The target was an antibiotic biosynthesis monooxygenase from Nostoc. The site was a helical surface mixing exposed nonpolar side chains with several basic ones, and the binder was an antibody Fv.

Target sequence: MSSKPITVLVSVRTKPGMEEAYKKELMNVLKHVFAEPNLLNFKVNQNPHDPTRFMFYETWADKNDFETAQLNRPYRKPYLKRTKNLLAEPSQWTIWETILSLKTN

Starting design: VH: EVQLLESGGGLVQPGGSLRLSCAASGFTFSKALLSWVRQAPGKGLEWVSAIFANFDTAYYADSVKGRFTISRDNSKNTLYLQMNSLRAEDTAVYYCAKFDIKLEALAFWGQGTLVTVSS VL: DIQMTQSPSSLSASVGDRVTITCRASQSVSDYLNWYQQKPGKAPKLLIYAANKLQSGVPSRFSGSGSGTDFTLTISSLQPEDFATYYCQQDLYSPTTFGQGTKVEIK

Modelled complex:
Amino acid sequence: MSSKPITVLVSVRTKPGMEEAYKKELMNVLKHVFAEPNLLNFKVNQNPHDPTRFMFYETWADKNDFETAQLNRPYRKPYLKRTKNLLAEPSQWTIWETILSLKTN
Amino acid sequence: EVQLLESGGGLVQPGGSLRLSCAASGFTFSKALLSWVRQAPGKGLEWVSAIFANFDTAYYADSVKGRFTISRDNSKNTLYLQMNSLRAEDTAVYYCAKFDIKLEALAFWGQGTLVTVSS
Amino acid sequence: DIQMTQSPSSLSASVGDRVTITCRASQSVSDYLNWYQQKPGKAPKLLIYAANKLQSGVPSRFSGSGSGTDFTLTISSLQPEDFATYYCQQDLYSPTTFGQGTKVEIK
Repeated sequence: MSSKPITVLVSVRTKPGMEEAYKKELMNVLKHVFAEPNLLNFKVNQNPHDPTRFMFYETWADKNDFETAQLNRPYRKPYLKRTKNLLAEPSQWTIWETILSLKTN
Repeated sequence: EVQLLESGGGLVQPGGSLRLSCAASGFTFSKALLSWVRQAPGKGLEWVSAIFANFDTAYYADSVKGRFTISRDNSKNTLYLQMNSLRAEDTAVYYCAKFDIKLEALAFWGQGTLVTVSS
Repeated sequence: DIQMTQSPSSLSASVGDRVTITCRASQSVSDYLNWYQQKPGKAPKLLIYAANKLQSGVPSRFSGSGSGTDFTLTISSLQPEDFATYYCQQDLYSPTTFGQGTKVEIK
């Protein structure tokens, strides 16, 4: 029996003026993330009233894979190193279990 | 069949401008990661620029930042490279290439268009 | 930027020979390494991705090996159509970078 999909919410805040530099590093890491077989959906959101704030809405097929293998991928190391000085604070994330969904086109 | 066809190359003087086009077919253009890669005569390959067609941020090699602009027109399935302030070292064959997300590699290439920057 | 160094820069070999080309990265690129073949006047063609995985339609005489900093492309029995220049490419670090190329000539 495969595990239920999880939703991961990630909160990111850049230093003022670092938003475009952050987006460039994000583009580079996301080309690898998008190749992940257990990724179901990934949305990048930016707050329209505070452009330093980003929120990622992610869905993954397997919680254990996410917490063990996915977070330890080699391509995350360059991203974390290069974004360290672009972020105002460490990124934060929470894991949620989906209990109801409606698929639309 | 993925097809990429570059055009717009030619002879231009230093300081001049040129716009390259890459006509694409055989894939969902608006979901693609597309790149320009160049090769100076007798030399190796150098990545120039890339864009996710569904993201508002492009990425550039340091050697071309501020001079080149990558863009696309999703309604025409066409990728562009606007090249300004051209220098002799920009002389190269310019390839349009498509990144294959599953392979994480540039799996499809056009045949290239030659840009020559010379007085 | 990650510097990719190929060895040798050129080689001559006979049909049927085993040919080995090496690629060294200036720091670990894990298995994010691709190999391309380019014939004169033509665009590059992807041969190997993820260090050792063969692209569809590529003959099984081609193989890749290695991880980290040291990588090898092997042609087990060289054929006349394998006369080309070969490039490695790392794609772990931005910007993606290519080796300088290895030209394979048939004796």

Heavy- and light-chain residues carry the prefixes H: and L:, and unprefixed residues belong to the target. Numbering is sequential along each chain. All structures and binding changes were predicted by computation, not observed in experiments. Each mutant was built on and compared with the template, the best design up to that point.

## Mutant 1

For H:F55L, the predicted outcome was a loss of affinity. In CDR-H2, H:F55 had packed against M27, whereas leucine only grazed it. The broad aromatic ring probably covered the methionine better than the smaller side chain could. The edit was dropped.

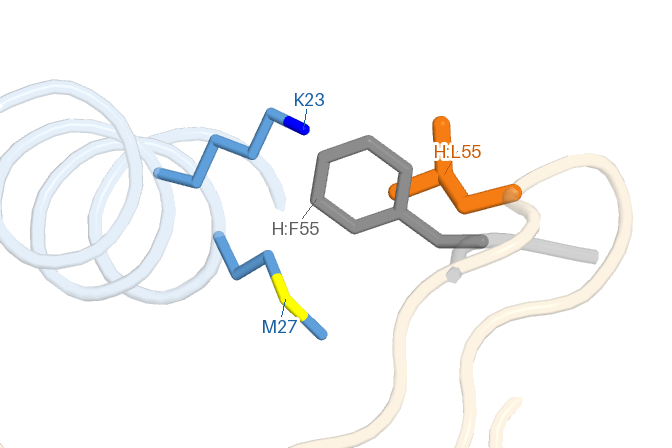
H:F55L near K23 and M27, with the old side chain gray, the new one orange and target residues blue. The close-ups each come from a single predicted structure, whose polar contacts are dashed; the discussion ignores those that don't recur across predictions.

## Mutant 2

What H:F99A with L:T96L produced was much weaker predicted binding, and neither was kept. H:F99 in CDR-H3 had rested against K31, while L:T96 in CDR-L3 had no stable target contact. The mutant could not be placed reliably. Removing the ring may have uncovered the lysine's hydrocarbon stem, but the edits were not tested separately.

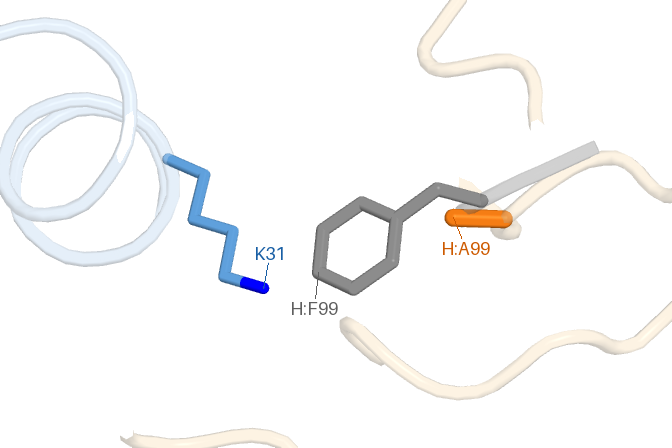
H:F99A beside K31, superposed on the template's pose.

## Mutant 3

Computed against the template, L:L92F was strongly negative for binding and was discarded. This CDR-L3 leucine had nestled against P74 and Y75. No dependable complex emerged with phenylalanine, which suggested that a larger, rigid ring fitted poorly despite being nonpolar.

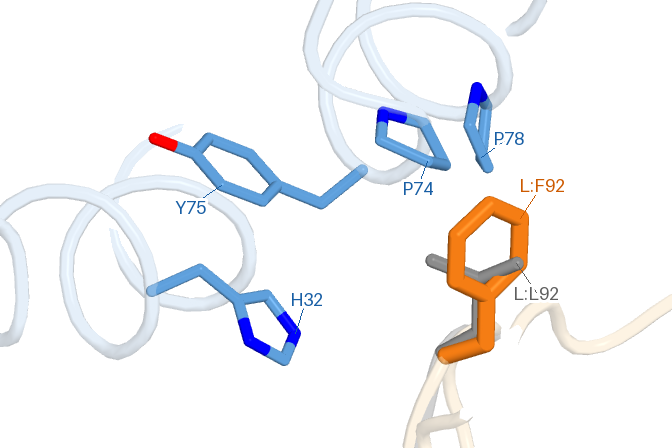
L:L92F among H32, P74, Y75 and P78, superposed on the template's pose.

## Mutant 4

The expected effect of L:L92K with L:S94Q on affinity was severely detrimental. In the template, which was retained, L:L92 met P74 and Y75, while L:S94 touched N28 and hydrogen-bonded to R82 through its own backbone. The mutant's binding mode was unresolved. Either charge at a nonpolar contact or crowding by the longer glutamine could have contributed.

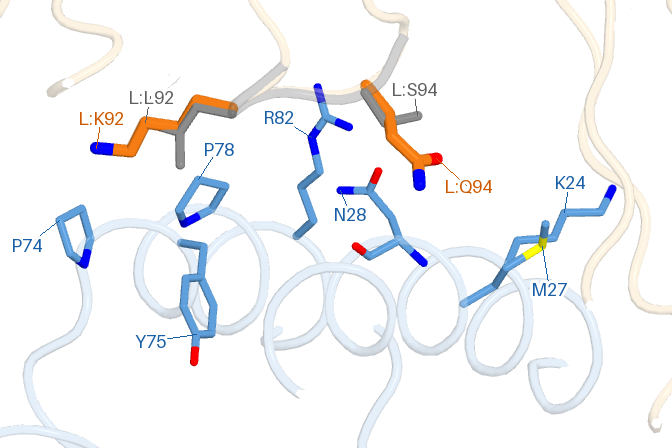
L:L92K and L:S94Q near N28, P74, Y75 and R82, superposed on the template's pose.

## Mutant 5

It was H:F55S that came next, and predicted binding worsened greatly. Serine removed the ring that had covered M27, no reliable placement was found, and the edit was rejected. Together with the milder loss for leucine, this suggested that the position depended on ample nonpolar surface.

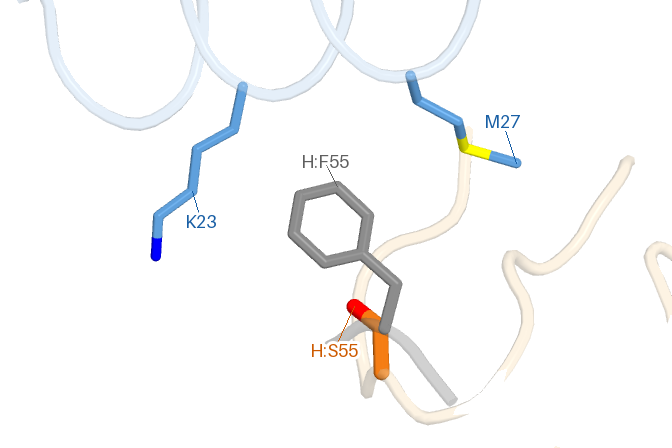
H:F55S near K23 and M27, superposed on the template's pose.

## Mutant 6

The prediction was that H:F52W strengthened binding. Tryptophan at this CDR-H2 position lay against M27, K31 and F34, as phenylalanine had, and H:Y59 gained a hydrogen bond to the K24 backbone. The larger indole plausibly covered the same patch more fully. This mutant became the template.

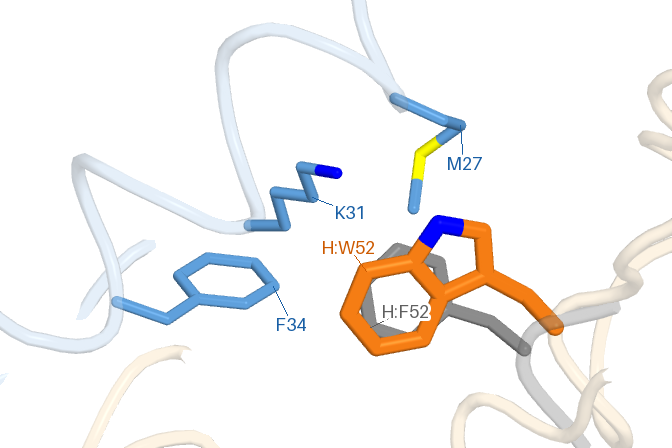
H:F52W with M27, K31 and F34.

## Mutant 7

For H:I101Q with L:Y32V, the predicted outcome was a large loss of affinity. H:I101 in CDR-H3 had contacted F34 and A35, and L:Y32 in CDR-L1 had contacted H32 and Y75. The mutant gave no trustworthy complex. Added polarity at the first contact or lost bulk at the second might have been responsible, and both edits were dropped.

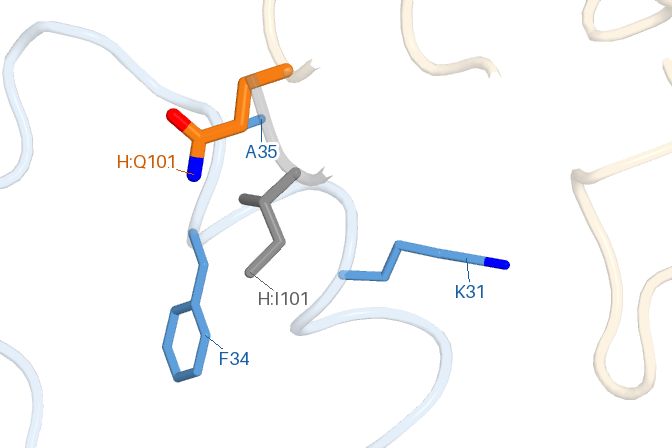
H:I101Q with K31, F34 and A35.

## Mutant 8

What H:A53V with L:S94T produced was essentially unaltered predicted binding. Neither residue at H:53 in CDR-H2 steadily engaged the target. L:S94 only brushed N28 and R82 in this template, whereas threonine packed against N28 and hydrogen-bonded to it. The added contact brought no evident net benefit, so the template stood.

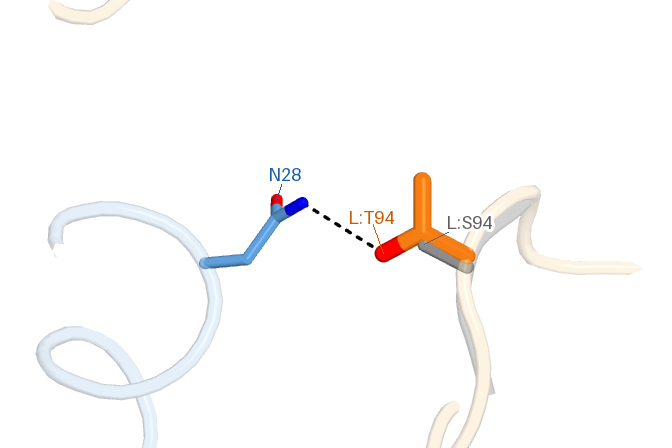
L:S94T beside N28.

## Mutant 9

Computed against the template, L:S30D was sharply negative for binding and was not kept. The small CDR-L1 serine had sat against P74, and the mutant could not be positioned with confidence. A carboxylate may have been costly to strip of water beside a proline, which offers neither a countercharge nor a hydrogen-bond donor.

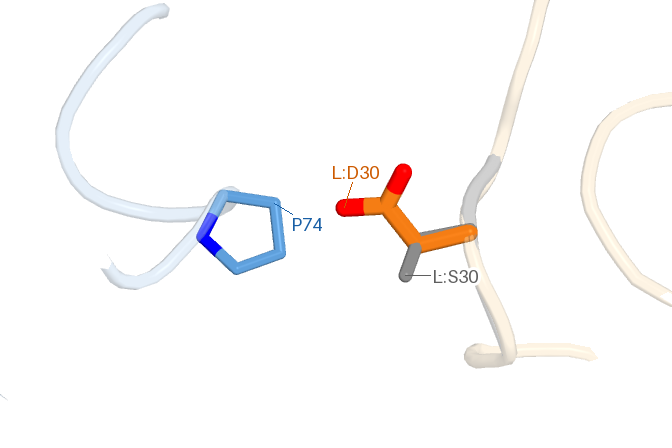
L:S30D beside P74, superposed on the template's pose.

## Mutant 10

The expected effect of H:F55L, L:D91G and L:L92Y on affinity was highly detrimental, and all were discarded. L:D91 in CDR-L3 had formed a salt bridge with K31 and, through its backbone, a hydrogen bond to H32. Glycine removed the charge, while the other edits altered residues lying against M27 and against P74 and Y75. No reliable complex was obtained, and the loss could not be assigned to one edit.

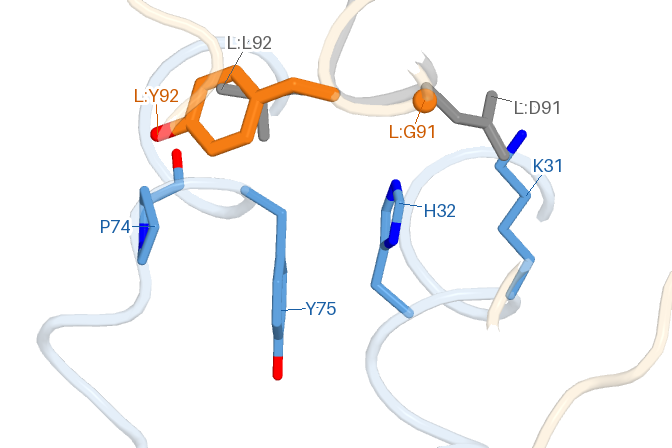
L:L92Y and L:D91G near K31, H32, P74 and Y75, superposed on the template's pose.

## Mutant 11

It was the combination of H:T57Y, H:I101M and L:L92Q that followed, and modelled binding worsened greatly. H:T57 in CDR-H2 had touched K24 and M27, H:I101 had met F34 and A35, and L:L92 had met P74 and Y75. Reshaping these contacts together left the binding mode uncertain and the cause unresolved. The template was retained.

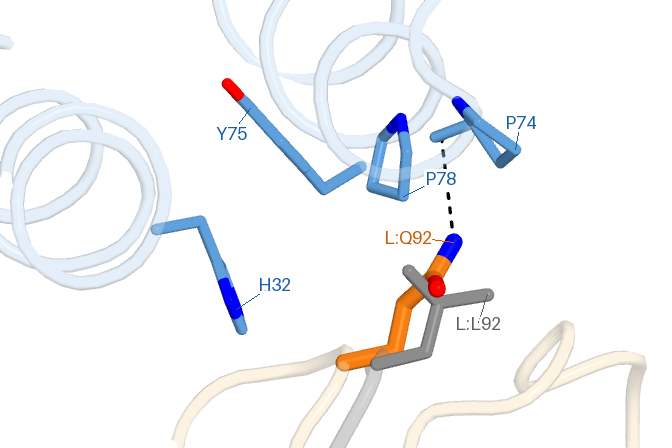
L:L92Q with H32, P74, Y75 and P78.

## Mutant 12

The prediction was that H:I101Y weakened binding. Isoleucine had packed against F34 and A35, whereas tyrosine kept F34, reached K31 and lost A35. The compact, branched side chain apparently matched this part of the helix better, and it stayed in the template.

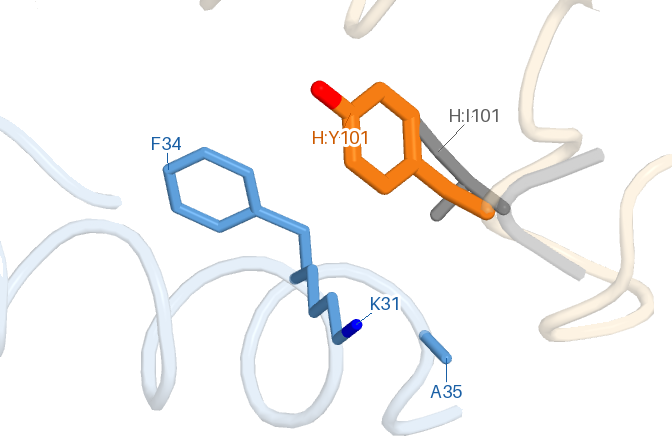
H:I101Y with K31, F34 and A35.

## Mutant 13

For H:L33Y with H:Y59L, the predicted outcome was a gain of affinity. In CDR-H1, H:Y33 kept the leucine's contact with K31 and added M27. In CDR-H2, H:L59 gave up the tyrosine's hydrogen bonds to the target backbone, but still lay against K24 and N28 and also reached M27. Nearby, H:F55 and H:T57 picked up K23, and H:T57 hydrogen-bonded to E20.

Fuller enclosure of M27 was a plausible explanation, although neither edit was tested alone. Both entered the template.

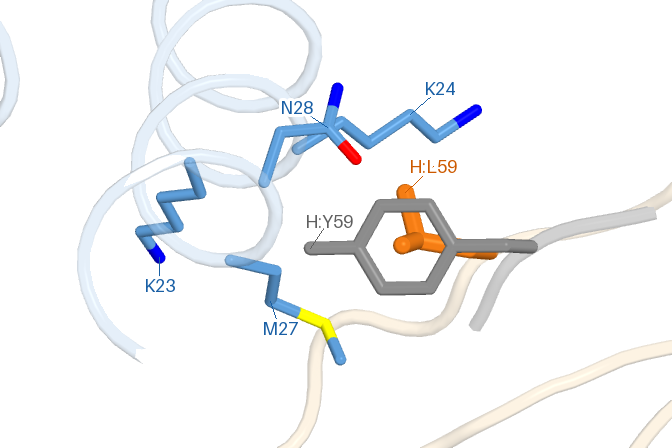
H:Y59L with K23, K24, M27 and N28.

## Mutant 14

What H:A58G, H:L59Y and L:Y93D produced was weaker predicted binding, and none was kept. H:A58 had skimmed K24 and M27, and glycine skimmed only K24. H:Y59 retained the leucine's packing partners. In CDR-L3, L:D93 kept the tyrosine's contact with P78 and added a salt bridge to R82, while H:W52 gained a hydrogen bond to the M27 backbone. These contacts did not explain the loss.

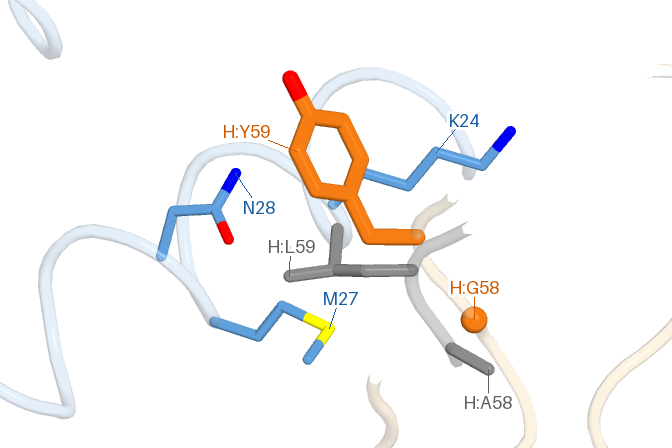
H:L59Y and H:A58G with K24, M27 and N28.

## Mutant 15

Computed against the template, L:Y32Q was negative for binding and was rejected. Tyrosine had spanned H32, P74 and Y75, but glutamine scarcely reached H32, and L:L92 lost its contact with P74. The ring seemed both to cover the target and to support its CDR-L3 neighbour.

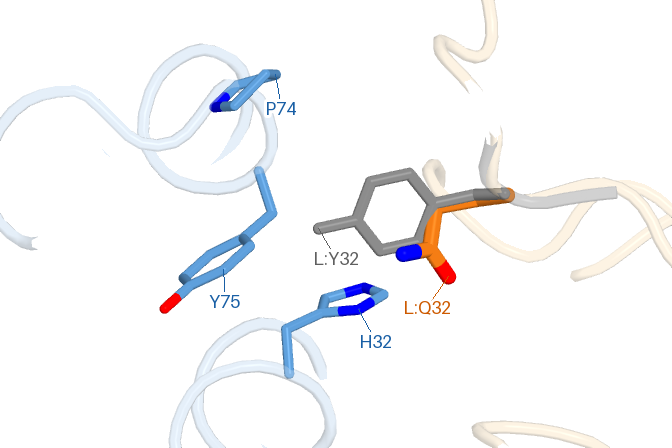
L:Y32Q with H32, P74 and Y75.

## Mutant 16

The expected effect of L:L92R on affinity was severely detrimental. Leucine's packing against P74 and Y75 gave way to an uncertain binding mode, so the template stood. Because phenylalanine had also fared badly, the position probably required leucine's size and shape as well as its nonpolar character.

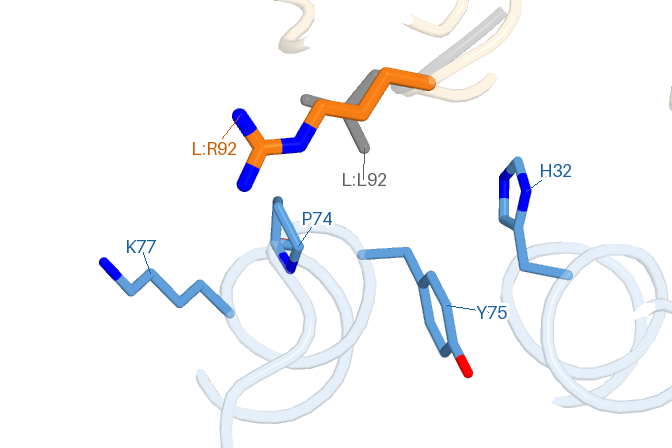
L:L92R near H32, P74, Y75 and K77, superposed on the template's pose.

## Mutant 17

It was H:S30R with H:L59Y and L:Y93D that was examined next, and predicted binding worsened. Neither residue at H:30 in CDR-H1 made a lasting target contact. H:Y59 kept M27 and N28 but lost K24, L:D93 kept P78 and paired with R82, and H:W52 again bonded to the M27 backbone. The two edits shared with mutant 14 were the likelier cause, though they could not be separated. Nothing was carried forward.

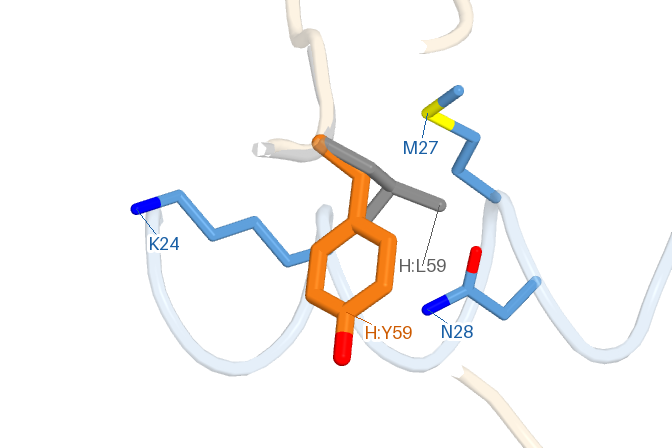
H:L59Y with K24, M27 and N28.

## Mutant 18

The prediction was that H:T57V, H:F99Y and H:E104Q together strengthened binding. H:V57 lost the hydrogen bond to E20 but stayed against K23 and K24, and H:Y99 remained on K31. In CDR-H3, H:Q104 preserved glutamate's hydrogen bond to H32 and its contact with A35. Elsewhere, H:W52 reached L30 and H:F55 reached L26. This broader nonpolar packing may have accounted for the gain, but no single edit could be credited. All three were kept.

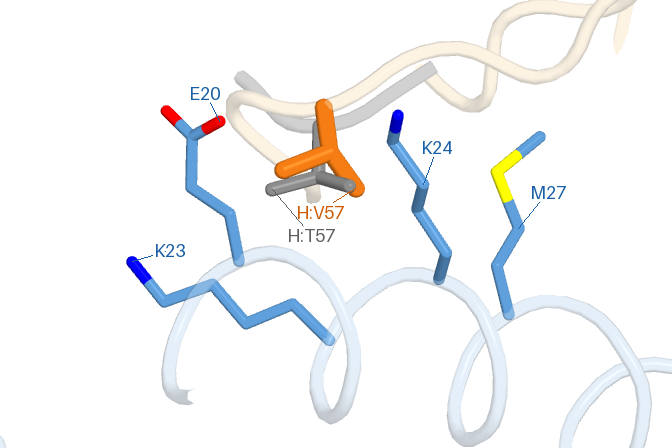
H:T57V with E20, K23, K24 and M27.

## The resulting design

Mutant 18 was the best overall, with far stronger predicted binding than the starting design and a confidently modelled interface. It carried H:L33Y, H:F52W, H:T57V, H:Y59L, H:F99Y and H:E104Q, with an unchanged light chain.

Final design: VH: EVQLLESGGGLVQPGGSLRLSCAASGFTFSKAYLSWVRQAPGKGLEWVSAIWANFDVALYADSVKGRFTISRDNSKNTLYLQMNSLRAEDTAVYYCAKYDIKLQALAFWGQGTLVTVSS VL: DIQMTQSPSSLSASVGDRVTITCRASQSVSDYLNWYQQKPGKAPKLLIYAANKLQSGVPSRFSGSGSGTDFTLTISSLQPEDFATYYCQQDLYSPTTFGQGTKVEIK

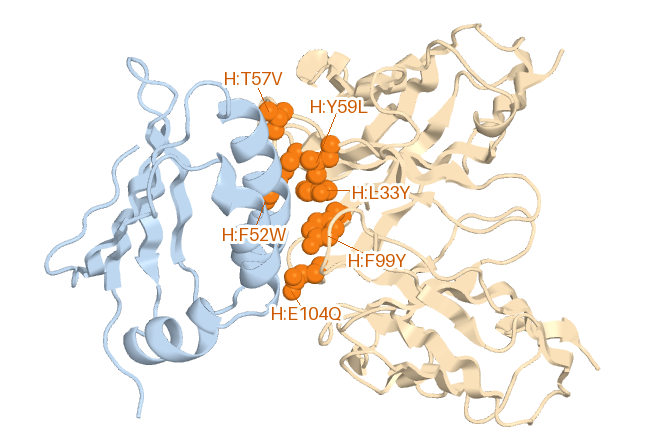
The final complex, with the target pale blue, the binder pale orange and side chains differing from the start as orange spheres.

The predictions favored broad nonpolar coverage of the helix bearing M27, K31 and F34. The clearest preferences were tryptophan at H:52, phenylalanine at H:55 and isoleucine at H:101. Tyrosines at H:33 and H:99, aliphatic residues at H:57 and H:59, and glutamine at H:104 were favored only as parts of combinations. Salt bridges from H:D56 to K23 and from L:D91 to K31 persisted, though neither was tested alone. Around P74 and Y75, the preferred residues were a small, neutral serine at L:30, an aromatic tyrosine at L:32 and leucine at L:92.

The predictions disfavored losing the ring at H:55 or L:32, placing tyrosine at H:101, introducing a ring or positive charge at L:92, and putting aspartate at L:30. On this target, they tended to reward well-fitted packing more than additional hydrogen bonds or salt bridges.